# A nanobody against a ParE-like toxin

The starting design was a 121-residue nanobody that laid all three CDR loops across the strands and neighbouring helices of its target, a ParE-like toxin domain protein from a bacterial type II toxin-antitoxin system.

Target sequence: MRMFEIRSAKAVRKDLKKLSPEVLKNIKTVHFRNIRENPFQPDELGYAFKGMRSCHFSHKGTSYRIIYEIFEKDELIVIVMIGHREGFYEKLKRRLI

Starting nanobody: EVQLVESGGGTVQPGGSLRLSCEVSGTILIFYNLGWDRQAPGKQRELVATITGFGFAKYADSVKGRFAISRDKDKNTVYLEMNNLKPEDTAVYYCDVNRNPLFSDDNSRSWGQGTQVTVSS

The predicted pose of the binder on its target:
């Protein structure tokens, strides 16, 4: 079974601080595990962000996104951004460009 | 330690094309912002193009529309496609890297040894 290491951008620390403890626990125990086990299953982003993937989930009526990129040769997944769905891609563009 | 090896330079006629390559070792590209500089004899070194670790590019005005920078994360390589080359593009071209601020506060930089590009008839 292929196991990927997860690393995060520094800015993700602030993303995580904005989340409730319950959502944070859910991300760490469920969603990071799902990404590590099936990194290619979530949708790939469009043209400007081609190669990045978006894991999305809902928690108590709020929709969230986890954006990451896979470095398959290095068995590494890099988390780039985590947040609410609204305005997400404008924020992603500002972070990455 | 990050190491850089430039290749793909050569001599072409005006209007010609070349593709420069910069193989990067000792790291993964996402952790670095990369670029190409050039220096012609008797001139100051100038920035030509940059690409973030996420693939977003910027260009000097003198090369916009003629040059394209890209990356291949599988080969750990950054490219500079140079089209419609002019005699004023003649220079030694250097690949450079610096740390991506999303991952590090360290601002160290590294350069390769350079590859010669000559545009003459």
């Amino acid at each position: 079974m292929r196991m990927f290491e997860i690393r995060s951008a520094k800015a993700v620390r602030k993303d995580l601080k904005k989340l409730s403890p319950e959502v944070l626990k859910n991300i760490k125990t469920v969603h990071f595990r799902n990404i590590r086990e099936n990194p290619f299953q979530p949708d790939e982003l469009g043209y400007a962000f081609k190669g990045m993937r978006s894991c999305h989930f809902s928690h108590k009526g709020t929709s969230y996104r986890i954006i990451y990129e896979i470095f398959e040769k290095d068995e590494l997944i890099v988390i780039v951004m985590i947040g609410h769905r609204e305005g997400f891609y404008e924020k992603l563009k500002r972070r990455l460009i | 330690e990050v190491q850089l090896v430039e290749s793909g330079g050569g001599t072409v006629q005006p209007g010609g094309s070349l593709r420069l390559s910069c193989e990067v070792s000792g790291t993964i590209l996402i952790f670095y912002n990369l670029g190409w500089d050039r220096q012609a004899p008797g001139k100051q070194r100038e920035l030509v193009a940059t690409i973030t670790g996420f693939g977003f590019a910027k260009y000097a005005d003198s090369v916009k529309g003629r040059f394209a920078i890209s990356r291949d994360k599988d080969k750990n390589t950054v490219y500079l496609e140079m089209n419609n080359l002019k005699p004023e593009d003649t220079a030694v071209y250097y690949c450079d890297v610096n740390r991506n601020p999303l991952f590090s506060d360290d601002n160290s930089r590294s350069w390769g040894q350079g590859t010669q590009v000559t545009v003459s008839s």

Numbering runs sequentially along each chain and follows no antibody scheme. In CDR1, I28 lay against target F71 and D74, I30 against target F71 and V78, and F31 against target R7 and L76. CDR2 set F54 among target M52, V80 and L96, and F56 among target A48, F49, L96 and I97. In CDR3, L102 met target K10 and R95, F103 covered target S8, A9 and V78, and D105 formed a salt bridge with target K10. The nanobody's framework K73 formed another with target E69.

All structures and outcomes here were computed by a prediction model, and none was confirmed by experiment. Each trial was made on, and compared with, the best design so far, called the baseline.

## The CDR loops across the target's strands

Trial 1, F31Y/F103S, was predicted to be severely damaging. It added a hydroxyl to the CDR1 ring beside target R7 and L76, and removed the CDR3 ring from target S8, A9 and V78. The nanobody could no longer be placed reliably. Losing a whole ring seemed the likelier cause, but the substitutions were not separated.

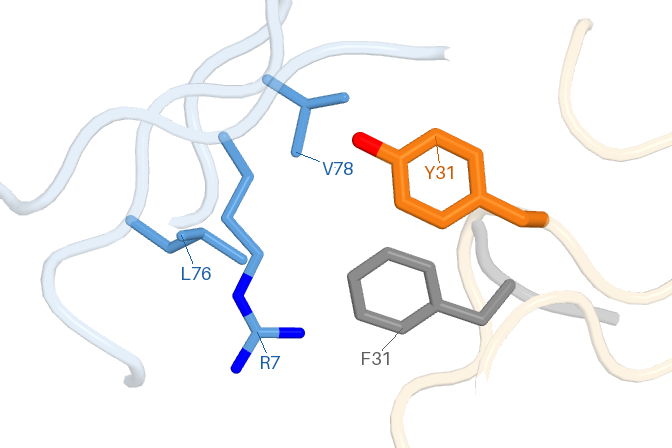
F31Y, overlaid on the earlier pose near target R7, L76 and V78, with the old side chain gray, the new one orange and target residues blue. Dashes in these pictures mark polar contacts in a single prediction; some don't hold up in repeat predictions, and the text doesn't count them.

Trial 2, I30H in CDR1, was expected to reduce affinity. Isoleucine had rested on target F71 and V78, whereas histidine left the binding mode uncertain. A polar imidazole was probably a poor partner for these nonpolar side chains.

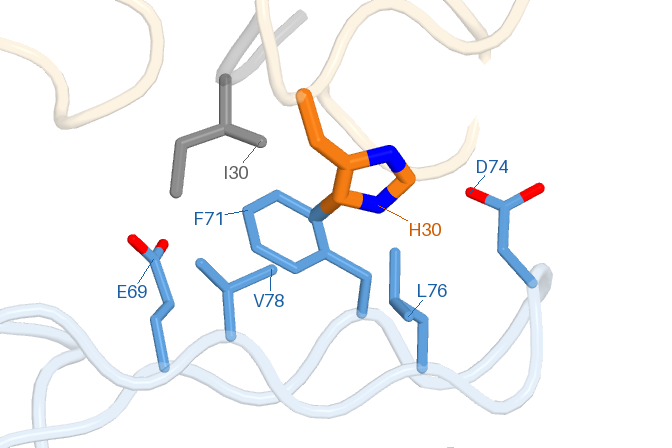
I30H beside target E69, F71, D74, L76 and V78.

In trial 3, L34I/N98R was predicted to be advantageous, and both substitutions entered the baseline. Neither position 34 in CDR1 nor 98 in CDR3 touched the target consistently, before or after, so the contacts did not explain the gain. An effect on loop shape was possible from either.

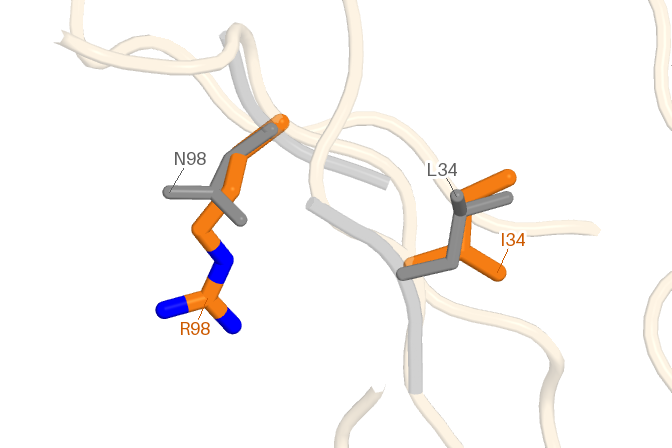
L34I/N98R, with no target residue near enough to be drawn.

Trial 4 combined F54L/L102F and was expected to reduce affinity sharply. F54 of CDR2 had sat among target M52, V80 and L96, while L102 of CDR3 had leaned on target R95 and shared a backbone hydrogen bond with target K10. No dependable pose emerged. The smaller residue may have underfilled one site, or the larger one crowded the other.

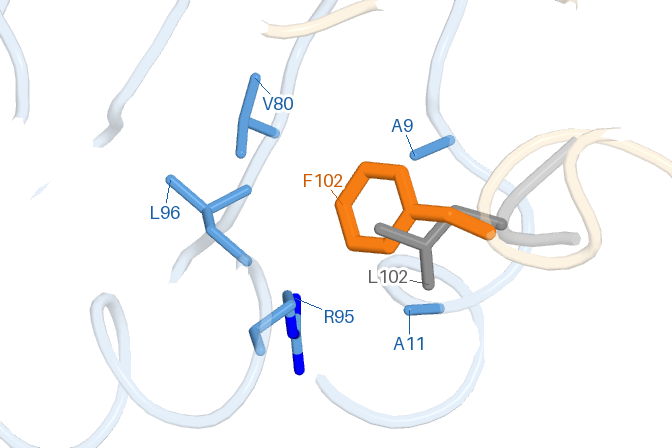
L102F among target A9, A11, V80, R95 and L96.

F103Y/S104N, in trial 5, was predicted to be highly damaging. In the baseline's CDR3, F103 lay over target A9 and V78 and S104 only grazed target K10; the variant found no convincing placement. Burying a hydroxyl against nonpolar surface could have been costly, although the asparagine may have contributed.

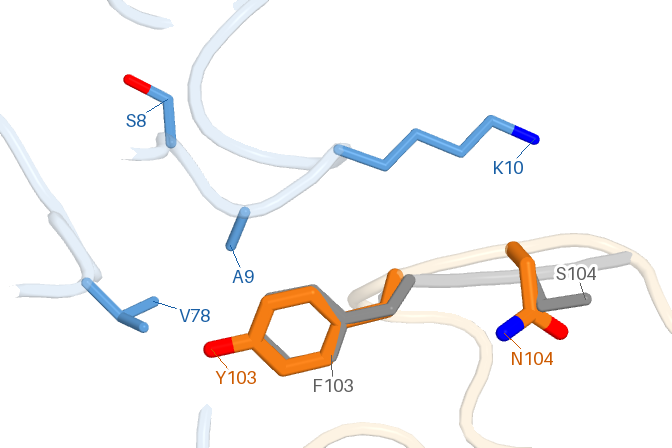
F103Y/S104N next to target S8, A9, K10 and V78.

## The nonpolar patch around target F71 and V78

Trial 6, I30V, was expected to enhance affinity and was carried forward. Valine, one carbon smaller, still reached target F71 and V78. Nearby, nanobody F54 gained contact with target V78, while nanobody I28 lost target F71. The shorter CDR1 side chain may have let CDR2 settle closer on the patch they shared.

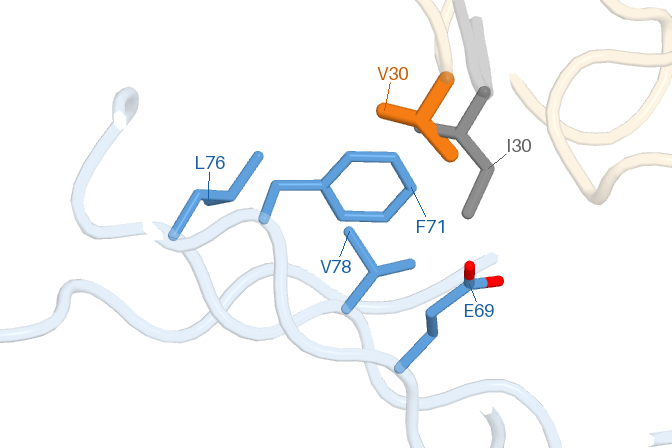
I30V against target E69, F71, L76 and V78.

Trial 7, V30L, was predicted to be damaging. Leucine also met target F71 and V78, but the neighbouring shifts reversed: nanobody I28 regained target F71, and F54 left target V78. Nanobody F31 also came away from target R7 and L76. Hydrophobicity alone was apparently not enough at position 30, where extra length seemed to displace the neighbours.

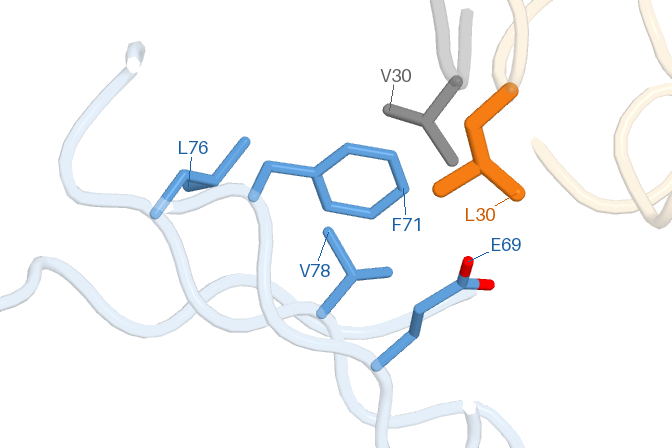
V30L against target E69, F71, L76 and V78.

In trial 8, F54N was expected to reduce affinity greatly. The CDR2 ring had spanned target M52, V78, V80 and L96, and with asparagine the model could not settle on a complex. A small amide would cover little of that greasy surface and find no good hydrogen-bond partner among those side chains.

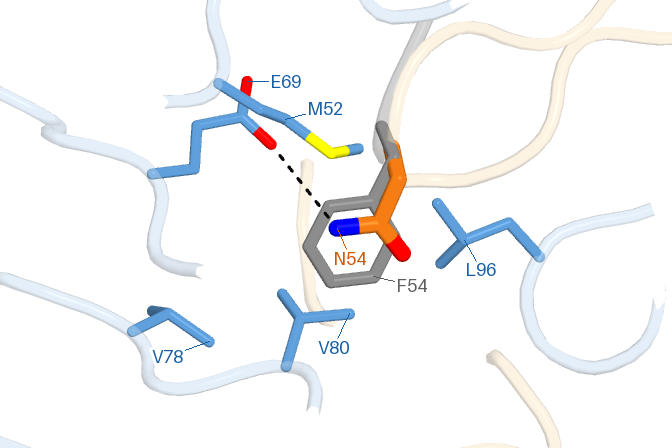
F54N amid target M52, E69, V78, V80 and L96.

## CDR3 and the region of target K10

Trial 9, N100D, was predicted to be advantageous and joined the baseline. Neither residue at this CDR3 position made a lasting contact with the target. Elsewhere, nanobody F54 gained target E69 and F71 and nanobody L102 gained target A9, while framework R71 lost a salt bridge to target E69. The benefit therefore looked indirect, perhaps a reseating of the loops.

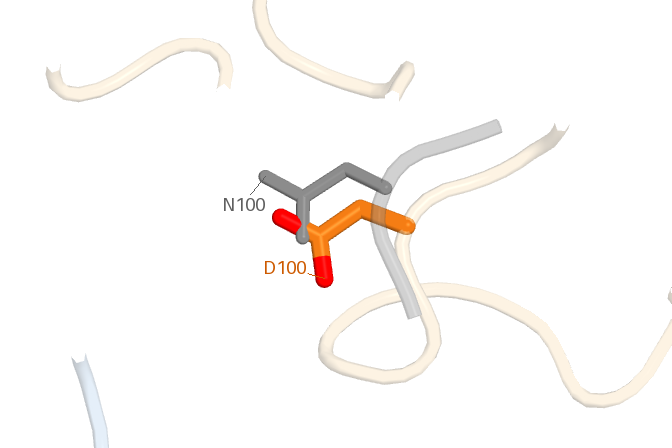
N100D, with no target residue within drawing range.

Trial 10, D105Y, was predicted to be tolerated, with no real change, so the baseline kept aspartate. The salt bridge to target K10 gave way to a tyrosine lying against the same lysine. Lysine offers a hydrocarbon stem as well as a charge, which may be why either partner served.

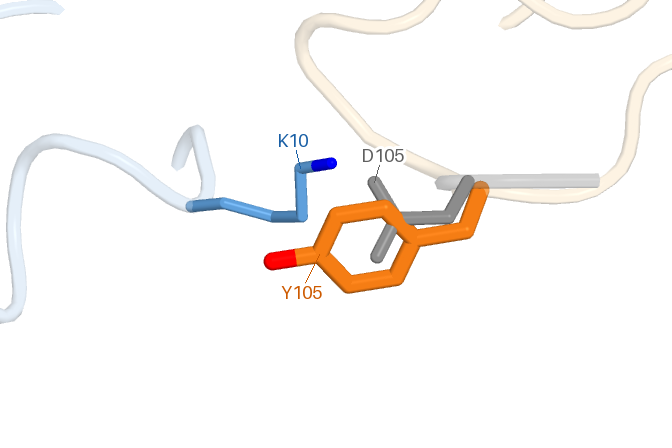
D105Y beside target K10.

F103I, in trial 11, was predicted to be severely damaging. Where phenylalanine had covered target S8, A9 and V78, isoleucine merely brushed target A9 and K10, and nanobody L102 lost target A9 too. Because this substitution came alone, it suggested that the site needed the reach and flat face of the ring.

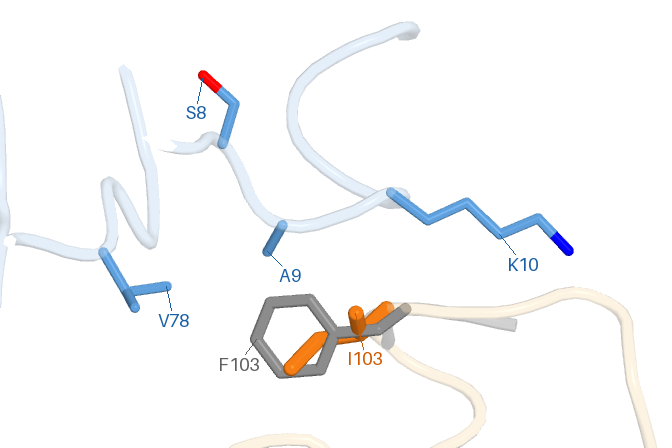
F103I near target S8, A9, K10 and V78.

Trial 12, F103Y/D105G, was expected to reduce affinity steeply. Tyrosine kept target V78 but lost S8 and A9, and glycine gave up the salt bridge to target K10. That bridge had been replaceable in trial 10, which cast suspicion on the hydroxyl. Glycine, however, offered no substitute contact and could also have loosened the loop.

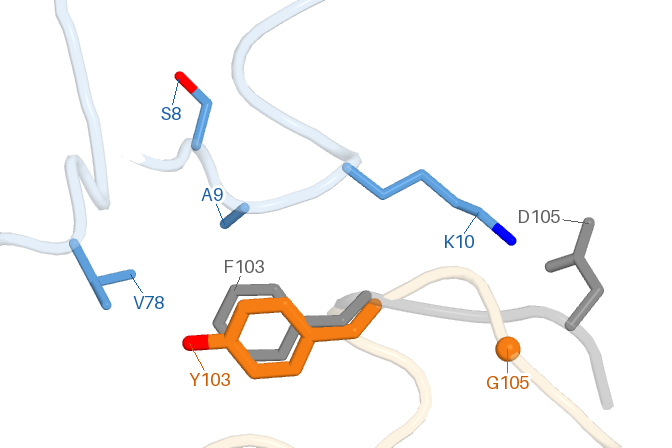
F103Y/D105G with target S8, A9, K10 and V78.

## The surfaces around target V80, A9 and L76

In trial 13, F54W was predicted to be strongly damaging. Tryptophan touched the same target residues as phenylalanine (M52, E69, F71, V78, V80 and L96), although its CDR2 neighbour F56 lost target M52. The contacts hardly explained so large a drop; the bulkier indole may have fitted only with strain.

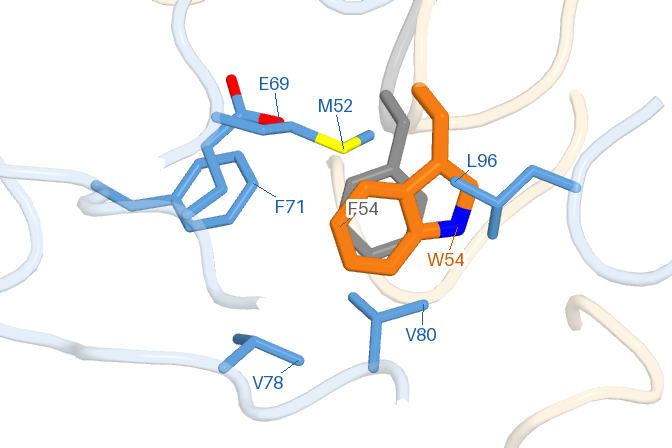
F54W among target M52, E69, F71, V78, V80 and L96.

Trial 14, I28L/L102Y, was expected to reduce affinity by a wide margin. Position 28 of CDR1 stayed against target D74. In CDR3, tyrosine kept target A9 and R95, added A11 and L96, and hydrogen-bonded to the backbone of target V80, but lost the backbone pairing with target K10. Nanobody F31 also lost target L76, and F54 lost target E69 and F71. The new contacts may have come at the expense of the overall seating, though neither substitution was tested alone.

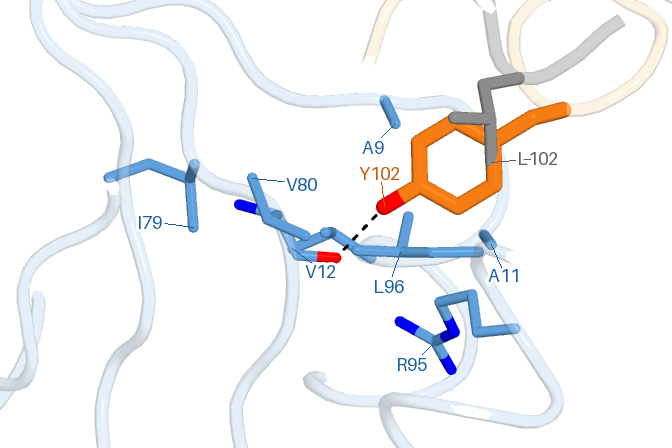
L102Y with target A9, A11, V12, I79, V80, R95 and L96.

N107G, in trial 15, was predicted to be tolerated and essentially neutral, and it was not kept. This CDR3 position had no persistent contact with the target in either form, so its side chain probably mattered little.

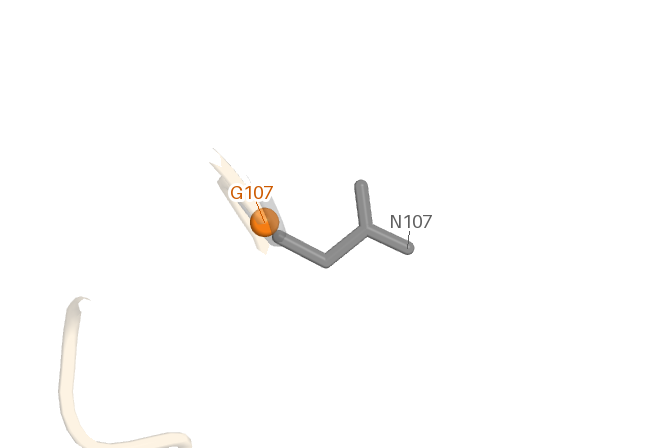
N107G, with no target residue close enough to show.

Trial 16, V30I/F103E, was predicted to be very damaging. V30 had rested on target F71 and V78, and F103 on target S8, A9 and V78, but the variant had no trustworthy pose. Restoring isoleucine undid an earlier gain, and a carboxylate on largely nonpolar surface plausibly cost more still.

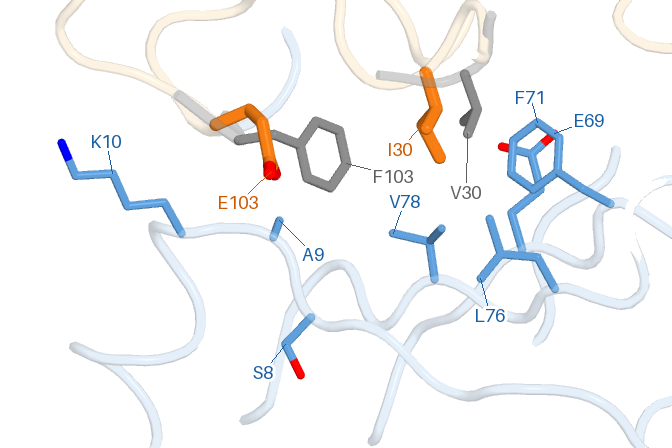
V30I/F103E with target S8, A9, K10, E69, F71, L76 and V78.

In trial 17, L102Q was expected to reduce affinity. Glutamine kept target A9 and the backbone pairing with K10, and added hydrogen bonds to the target backbone at K10 and A11, but left target R95. Nanobody F54 lost target F71 and F103 lost target S8, while framework R71 regained its bridge to target E69. The new polar bonds apparently did not repay the lost packing and the cost of stripping water from an amide.

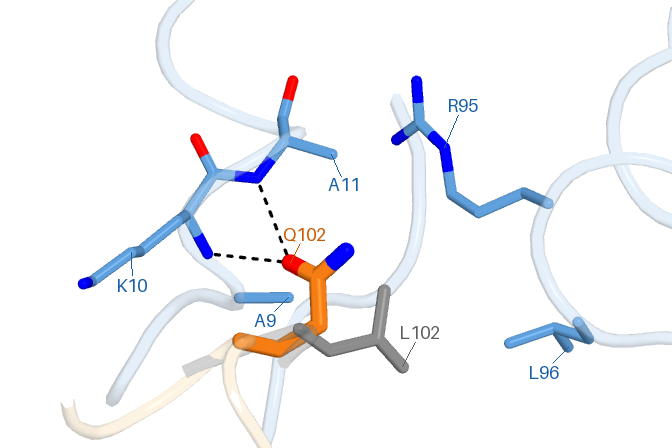
L102Q near target A9, K10, A11, R95 and L96.

Trial 18, G53E/F103L, was predicted to be heavily damaging. G53 of CDR2 had just skimmed target F71, and F103 had covered target S8, A9 and V78; afterwards the nanobody's position was unresolved. Glutamate may have lacked room, leucine may have been a poor stand-in for the ring, or both.

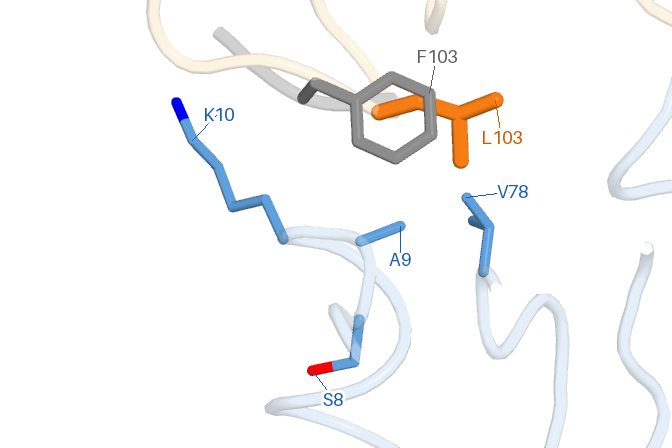
F103L near target S8, A9, K10 and V78.

Trial 19, I28P/N33I, was expected to enhance affinity, and both CDR1 substitutions were kept. Proline retained target D74 and added target L76, while position 33 made no regular contact before or after. Nanobody F56 lost target M52. Proline may have stiffened the loop in a useful shape, or isoleucine supported it from within; the credit could not be divided.

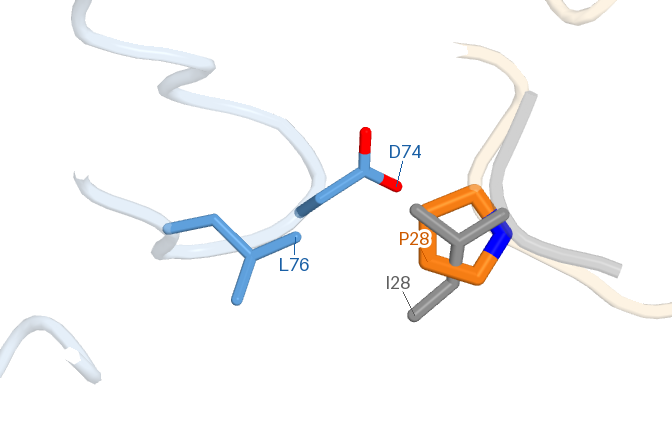
I28P beside target D74 and L76.

## The whole interface

The best design carried I28P/I30V/N33I/L34I/N98R/N100D. It was predicted to be far better than the start, and its interface was modelled with confidence.

Final nanobody: EVQLVESGGGTVQPGGSLRLSCEVSGTPLVFYIIGWDRQAPGKQRELVATITGFGFAKYADSVKGRFAISRDKDKNTVYLEMNNLKPEDTAVYYCDVRRDPLFSDDNSRSWGQGTQVTVSS

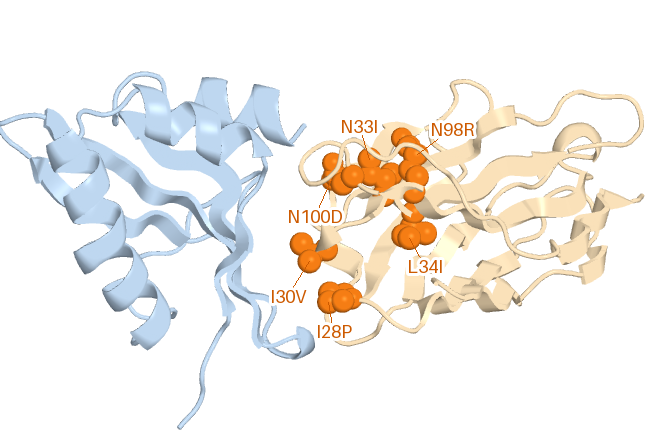
The final complex, with the target pale blue, the nanobody pale orange and the side chains that differ from the start as orange spheres.

The predictions favored a binder anchored by phenylalanines at 54 and 103, the first on target M52, E69, F71, V78 and V80, the second over target S8, A9 and V78. Around them, they preferred a compact valine at 30 against target F71 and V78, and leucine at 102 against target A9 and R95, its backbone paired with target K10. Position 105 could meet that lysine with either aspartate or tyrosine. Nanobody F31, F56 and K73 completed the interface, but none was varied alone.

The predictions disfavored asparagine or tryptophan at 54, histidine or leucine at 30, and glutamine at 102. Every variant that replaced F103 or put an aromatic residue at 102 fared much worse, although most carried a second substitution. The favored course was to keep both anchor rings, keep position 30 small and nonpolar, and adjust the surrounding loops, as with I28P/N33I, L34I/N98R and N100D.